A histidine that carries a phosphoryl group during sugar uptake marks this site on the target, the bacterial phosphocarrier protein HPr.

Target sequence: MSISKNLTIRSSVGLHARPAAEFVKIAQEFNGEVTISYNDQEVDGKSMIGILKLGIKKDTSFDLTLNGENEDDYMLKFEELITKDD

Starting minibinder, 77 residues: SNLTISEKLERLLKEHNFSLKEAIKFFEEQKEKAGPEKKAAYEDAIEGLKLARELGIPKSEKEEMMAYILGYINIEQ

This is the structural model for those sequences.
Amino acid sequence: MSISKNLTIRSSVGLHARPAAEFVKIAQEFNGEVTISYNDQEVDGKSMIGILKLGIKKDTSFDLTLNGENEDDYMLKFEELITKDD
Amino acid sequence: SNLTISEKLERLLKEHNFSLKEAIKFFEEQKEKAGPEKKAAYEDAIEGLKLARELGIPKSEKEEMMAYILGYINIEQ
């Protein structure tokens, strides 16, 4: 089943380095597809290089789509990571 | 004259058998020399590299990943 949300990253570094690696860790646990859409580009959320290429900075919004098992639980995990202040 | 940090990292990336462990050591050394504004960026890069190493990212993407991380440190503020 598929769920999509628009999320805004609050980390001072954006979705780079440590937050990007933490995102990929959660994504690798998810049994399904993880897609990030930003600036008319879609990348595999399980690919650290794909995420880094997007250049998502602090207070930037992007779309996250989960298609798989337990997508609601995993969406909450991603929201917690993305909205965490540093 | 001395090489810039970017030039030193580019040399490391072009070595045969370059590893993420060596990249982490390079950033740890640069963090010790860095001013306060860049220390946090180096720490963040080090923690990201350690986790990426645990996740097992493809070696074929290693050089490109390092270039993006270095660009982040040098242009991120």
């Amino acid at each position: 089943m598929s769920i999509s949300k628009n999320l805004t990253i609050r980390s001072s570094v954006g979705l780079h380095a440590r937050p990007a690696a933490e995102f990929v860790k959660i994504a690798q646990e998810f049994n399904g597809e993880v897609t990030i859409s930003y600036n008319d580009q879609e990348v595999d959320g399980k690919s650290m290089i794909g995420i880094l290429k997007l250049g998502i900075k602090k207070d930037t919004s992007f779309d996250l789509t989960l298609n798989g098992e337990n997508e609601d639980d995993y969406m909450l995990k991603f929201e917690e990571l993305i909205t965490k202040d540093d | 004259s001395n090489l810039t940090i970017s030039e030193k990292l580019e040399r490391l990336l072009k070595e045969h058998n370059f590893s993420l462990k060596e990249a982490i050591k390079f950033f740890e050394e640069q963090k010790e020399k860095a001013g306060p504004e860049k220390k946090a960026a180096y720490e963040d890069a080090i923690e990201g590299l350690k986790l990426a190493r645990e996740l097992g990212i493809p070696k074929s993407e290693k050089e490109e990943m390092m270039a993006y991380i270095l660009g982040y440190i040098n242009i991120e503020q």

All structures and binding outcomes here are computer predictions, not measurements. Each variant alters the current lead, the best binder so far, which is initially the starting design.

## Position 51

Could changing leucine 51 to glutamate tighten the predicted hold on the target?

Result: No, the modelled hold is looser. Leu51, in binder helix 3, rests against target Ala21 and Glu22. Glutamate may be repelled by Glu22 in this arrangement, but the variant cannot be placed reliably.

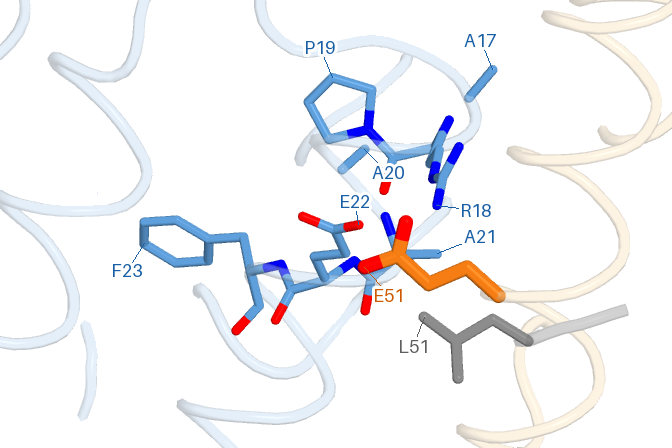
Leucine 51 (gray, old) to glutamate (orange, new), overlaid on the earlier pose, with target residues including Ala21 and Glu22 in blue. Dashes in these pictures mark polar contacts in a single prediction; only those that persist from model to model count as bonds in the text.

## Position 55

Is the leucine 55 to threonine variant a poorer predicted binder than the current lead?

Result: Yes, it is predicted to be poorer. Leu55, in binder helix 3, touches target Val24, Lys25 and Gln28. Shorter, more polar threonine probably covers that patch less well, though its pose is uncertain.

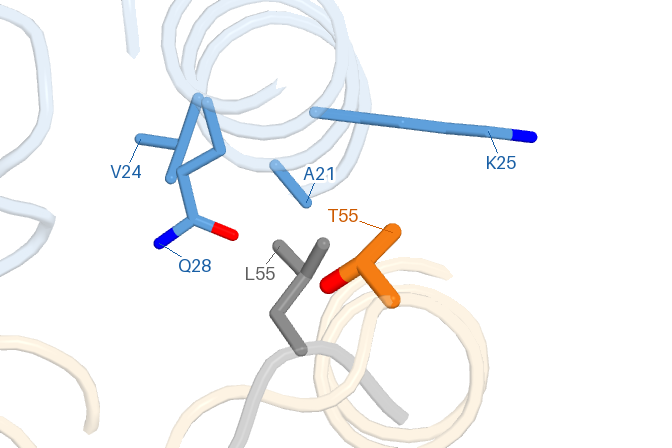
Leucine 55 to threonine, with target Val24, Lys25 and Gln28.

## Serine at 61

Is there reason to worry about predicted binding on changing glutamate 61 to serine?

Result: Yes, binding is expected to worsen. Glu61, in binder helix 4, lies against target Ile49. Serine may be too short to reach it, and no dependable pose emerges.

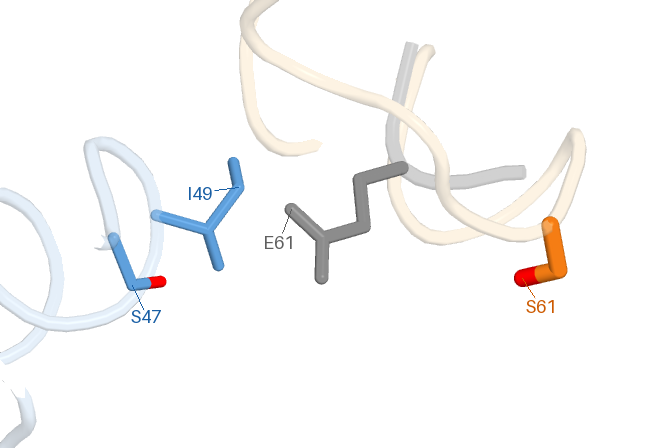
Glutamate 61 to serine on the earlier pose, with target Ser47 and Ile49.

## Aspartate at 61

What would you anticipate from changing glutamate 61 to aspartate?

Result: A decline in predicted binding. The pose is again uncertain, but aspartate keeps the charge while losing a carbon, suggesting that reach toward target Ile49 matters.

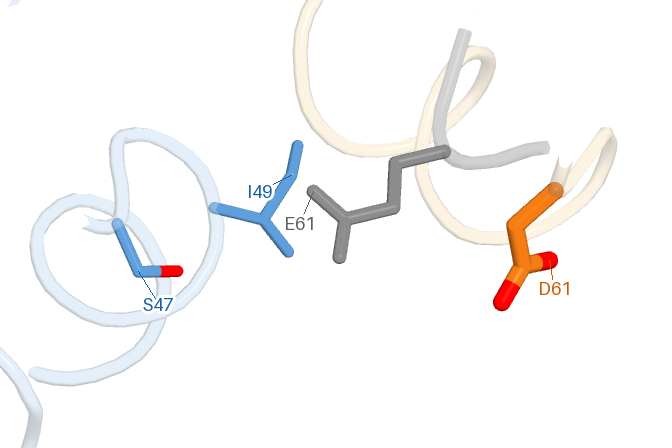
Glutamate 61 to aspartate, with target Ser47 and Ile49.

## Valine at 61

How is modelled binding affected by changing glutamate 61 to valine?

Result: Negatively. Hydrophobic valine might seem suited to target Ile49, yet it gives no reliable pose. Like serine and aspartate, it may be too short. The starting design remains the current lead.

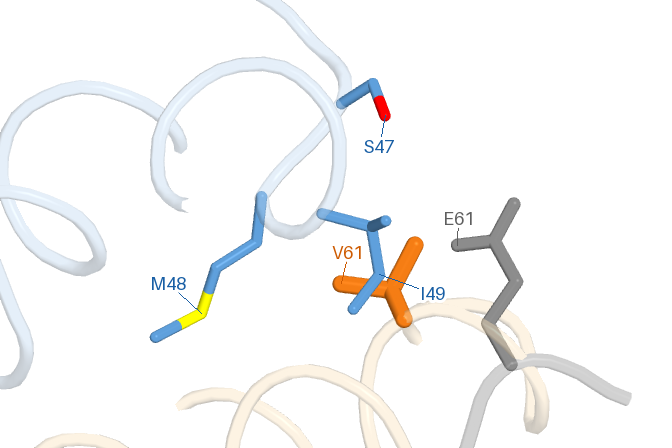
Glutamate 61 to valine on the earlier pose, with target Met48 and Ile49.

## Position 72

Could changing tyrosine 72 to glutamate give a tighter predicted hold?

Result: Yes, the computed hold is tighter, and the change is kept. Tyr72, in binder helix 4, touches target Val13 and His16, whereas glutamate retains only His16. Binder Asp44 gains a salt bridge to target Arg18, which may explain the benefit.

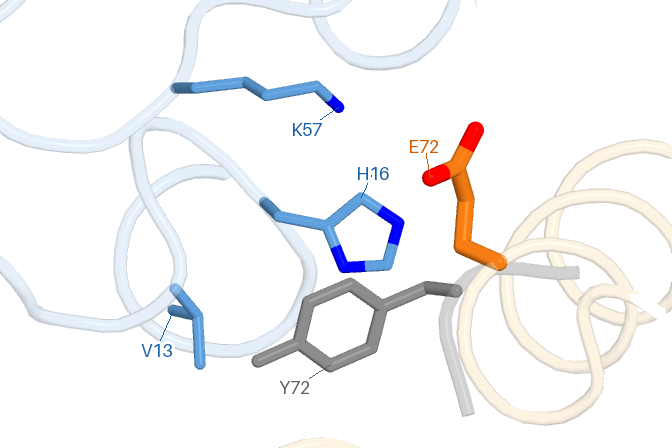
Tyrosine 72 to glutamate, with target Val13, His16 and Lys57.

## Position 6

Is the serine 6 to glutamate variant expected to bind more poorly than the current lead?

Result: No, it is a better predicted binder and takes over. Neither residue, in binder helix 1, touches the target consistently, so contacts do not explain the gain.

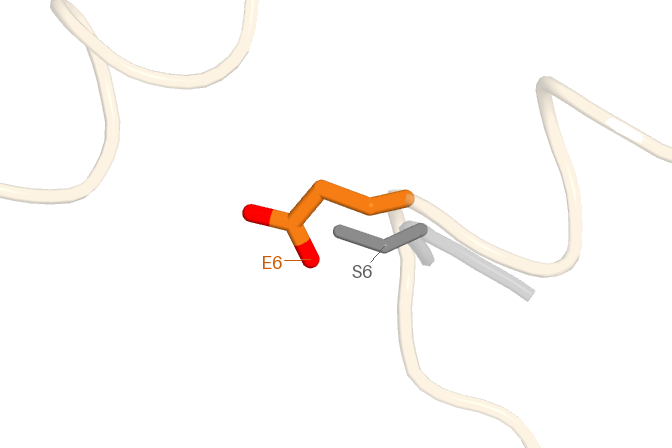
Serine 6 to glutamate, with no target residue near enough to draw.

## Positions 58 and 63

Should changing proline 58 to phenylalanine and glutamate 63 to aspartate raise concern?

Result: No, the pair is predicted to enhance binding, and both are kept. Neither old residue has a steady target contact. Now the binder's loop residue Phe58 meets target Met48, and its Asp63, in helix 4, meets target Ile49.

The binder shifts, bringing its Ile57, Met66 and Leu70 onto target Val24, Ile49 and Leu52, respectively. Its Leu55 loses target Ala21 and Val24, plus a backbone hydrogen bond to Gln28. The new hydrophobic packing plausibly helps, but neither change can be credited alone.

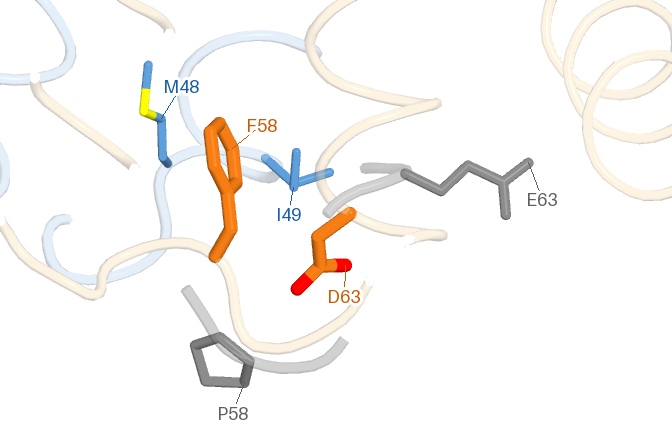
Proline 58 to phenylalanine and glutamate 63 to aspartate, with the old binder overlaid on the new pose beside target Met48 and Ile49.

## Position 63

What would you expect from changing aspartate 63 to lysine?

Result: A large decline in predicted binding. Lysine loses aspartate's contact with target Ile49, and the pose shifts. Binder Ala52, Met66 and Leu70 leave target Met48, Ile49 and Leu52, respectively. Binder Glu64 and Met65 recover contacts from the starting design, including Glu64's salt bridge to target Lys53. This suggests that binder Asp63 supports the newer pose, and it stays.

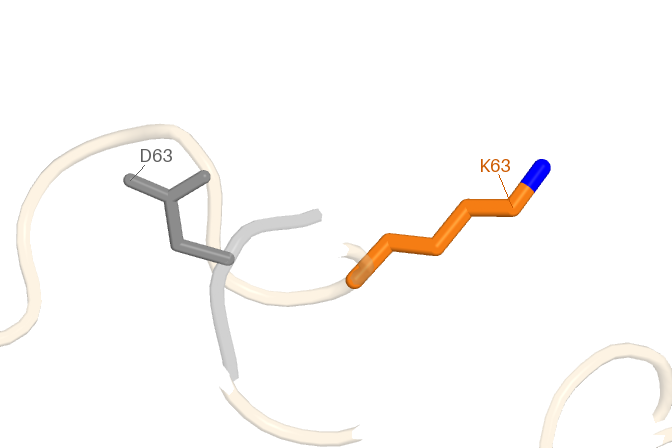
Aspartate 63 to lysine, with the old binder overlaid on the new pose and no target residue in range.

## Positions 44 and 48

How does computed binding respond to changing aspartate 44 to phenylalanine and glycine 48 to alanine?

Result: Very negatively. In binder helix 3, Asp44 touches target Val13, near the like charge of target Asp86, while Gly48 grazes target Ala17, Arg18, Ala21 and Met48. Added bulk may crowd this close approach, but there is no trustworthy pose, and either change could be responsible.

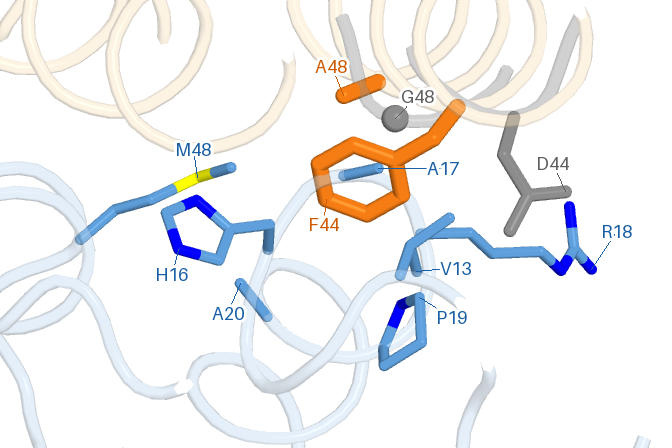
Aspartate 44 to phenylalanine and glycine 48 to alanine on the earlier pose, with target Val13, Ala17 and Arg18.

## Position 31

Could changing lysine 31 to methionine tighten the modelled hold?

Result: Yes, a tighter hold is predicted, making this the current lead. Neither residue, in binder helix 2, steadily contacts the target, so the effect seems indirect. Binder Glu6 gains a salt bridge with target Lys53, and binder Ile57 reaches target Ala21. Binder Asp44 no longer sits near target Asp86. Against that, binder Phe58 leaves target Met48, and binder Asn74 loses a hydrogen bond to the backbone of target Val13.

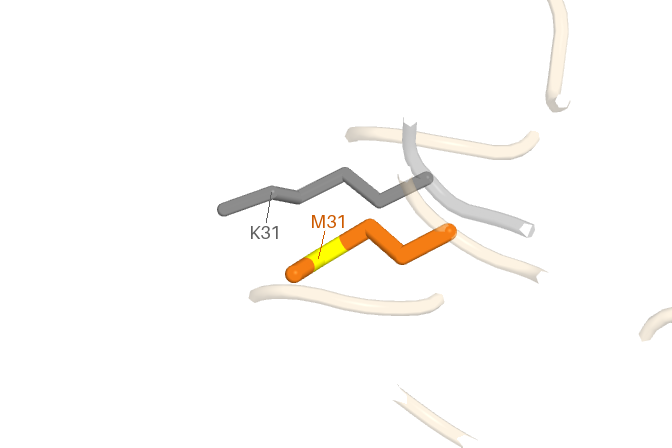
Lysine 31 to methionine, with the old binder overlaid on the new pose and no target residue nearby.

## Position 45

Is the alanine 45 to leucine variant a poorer predicted binder than the current lead?

Result: Yes, far poorer. Both side chains, in binder helix 3, only brush target Ala17. Binder Phe58 regains target Met48, but binder Asp63 and Leu70 lose target Ile49, and binder Gln77 loses target Lys57. Leucine's bulk may unsettle these distant contacts.

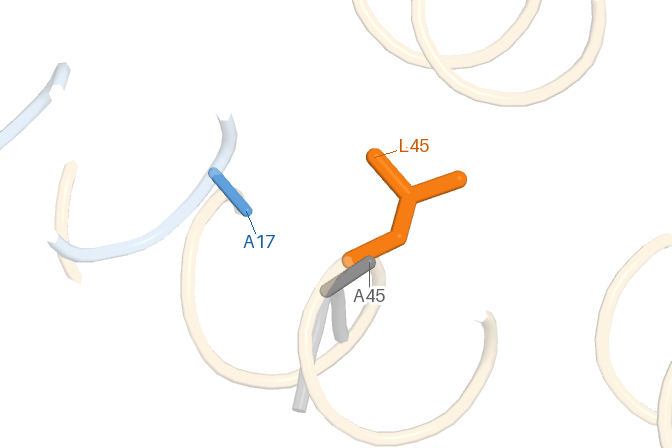
Alanine 45 to leucine, with target Ala17.

## Positions 51 and 74

Is changing leucine 51 to glutamate and asparagine 74 to leucine cause for worry?

Result: No, predicted binding seems unaffected, and the current lead stands. Binder Glu51 gives up leucine's contact with target Ala21 and sits near negatively charged target Glu22. In binder helix 4, Leu74 loses asparagine's hydrogen bond to target His16 but still touches it and adds target Leu52. Binder Asp44, Leu49 and Phe58 gain packing against target Arg18, Ala17 and Met48, respectively. These gains may offset a cost from glutamate.

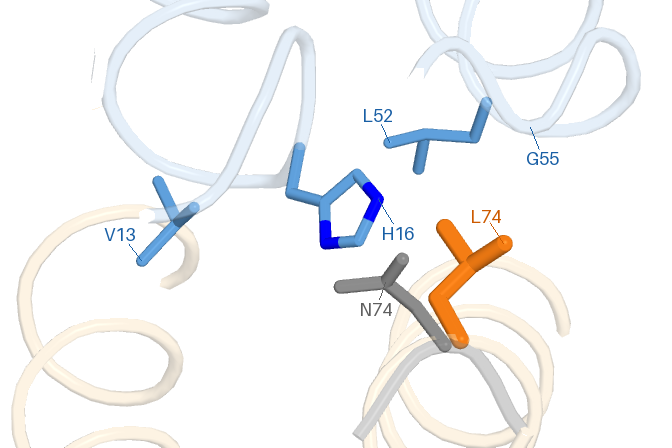
Asparagine 74 to leucine, with target His16 and Leu52.

## Position 57

What outcome would you anticipate from changing isoleucine 57 to leucine?

Result: Essentially no change in predicted binding, so isoleucine stays. This binder loop position keeps target Ala21 and Val24 but loses Met48. Binder Phe58 picks up that contact, perhaps compensating.

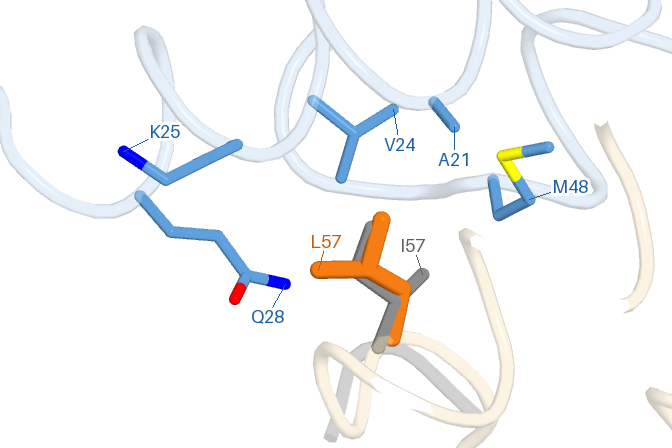
Isoleucine 57 to leucine, with target Ala21, Val24 and Met48.

## Positions 45 and 55

How is predicted binding affected by changing alanine 45 to isoleucine and leucine 55 to proline?

Result: It falls sharply. Binder Ala45 skims target Ala17, and binder Leu55 lies against target Lys25. Isoleucine may be too bulky and proline may distort binder helix 3, but the pose is unresolved and their effects cannot be separated.

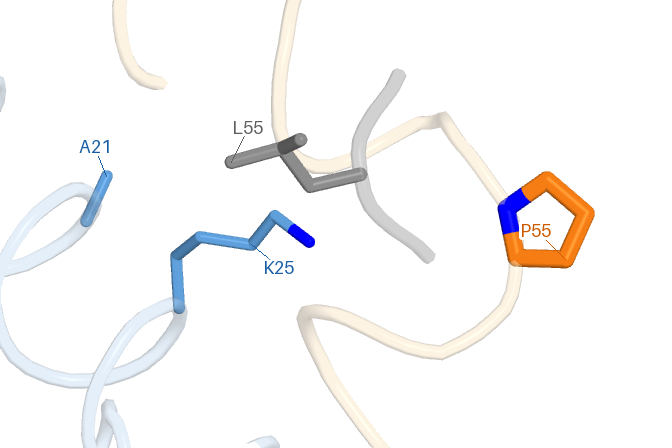
Leucine 55 to proline on the earlier pose, with target Ala21 and Lys25.

## Positions 48 and 52

Could changing glycine 48 to glutamate and alanine 52 to glutamate tighten the predicted hold?

Result: No, the computed hold is far looser. In binder helix 3, Gly48 lightly touches target Ala17, Arg18 and Ala21, while Ala52 meets target Met48. Long, charged side chains probably fit this snug, largely nonpolar patch badly, though no reliable pose confirms it and neither change is tested alone.

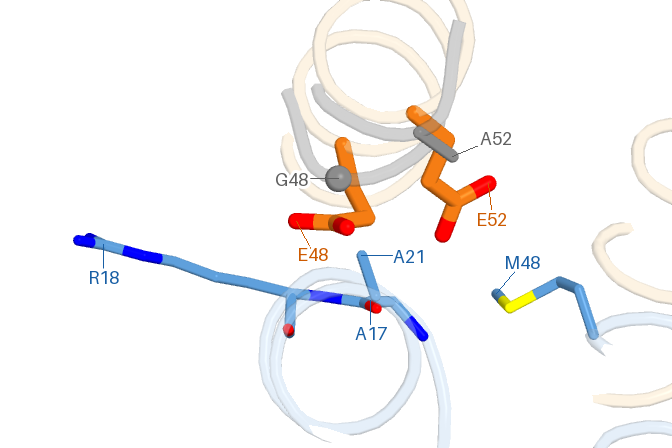
Glycine 48 and alanine 52 to glutamate, with target Ala17, Arg18, Ala21 and Met48.

## What the predictions favor

The best design overall: SNLTIEEKLERLLKEHNFSLKEAIKFFEEQMEKAGPEKKAAYEDAIEGLKLARELGIFKSEKDEMMAYILGEINIEQ

It carries serine 6 to glutamate, lysine 31 to methionine, proline 58 to phenylalanine, glutamate 63 to aspartate and tyrosine 72 to glutamate. Its predicted binding is far better than at the start, with a confidently modelled interface.

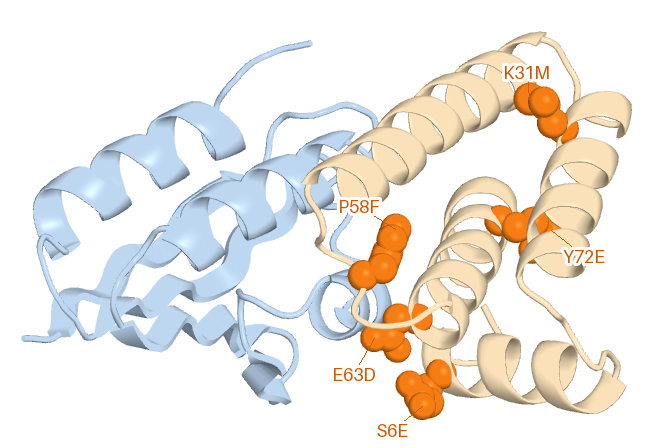
The final complex, with the target pale blue, the binder pale orange and changed side chains as orange spheres.

The predictions favor a hydrophobic center. Binder Leu51, Ala52, Leu55 and Ile57 cover target Ala21, Val24, Lys25 and Met48, while binder Met66 and Leu70 join the short Asp63 around target Ile49, with Leu70 also reaching target Leu52.

Around that center, acidic side chains meet positive charges: binder Asp44 and Glu47 pair with target Arg18, and binder Glu6 with target Lys53. Binder Asn74 hydrogen-bonds to target His16, though that bond appears replaceable. Binder Met31 and Glu72 are favored despite lacking steady contacts in the final interface.

In the binder, the predictions argue against lysine at 63, threonine at 55 and glutamate at 51 on its own, and against shortening Glu61 in the starting pose. They favor keeping positions 45, 48 and 52 small, where helix 3 runs close to the target.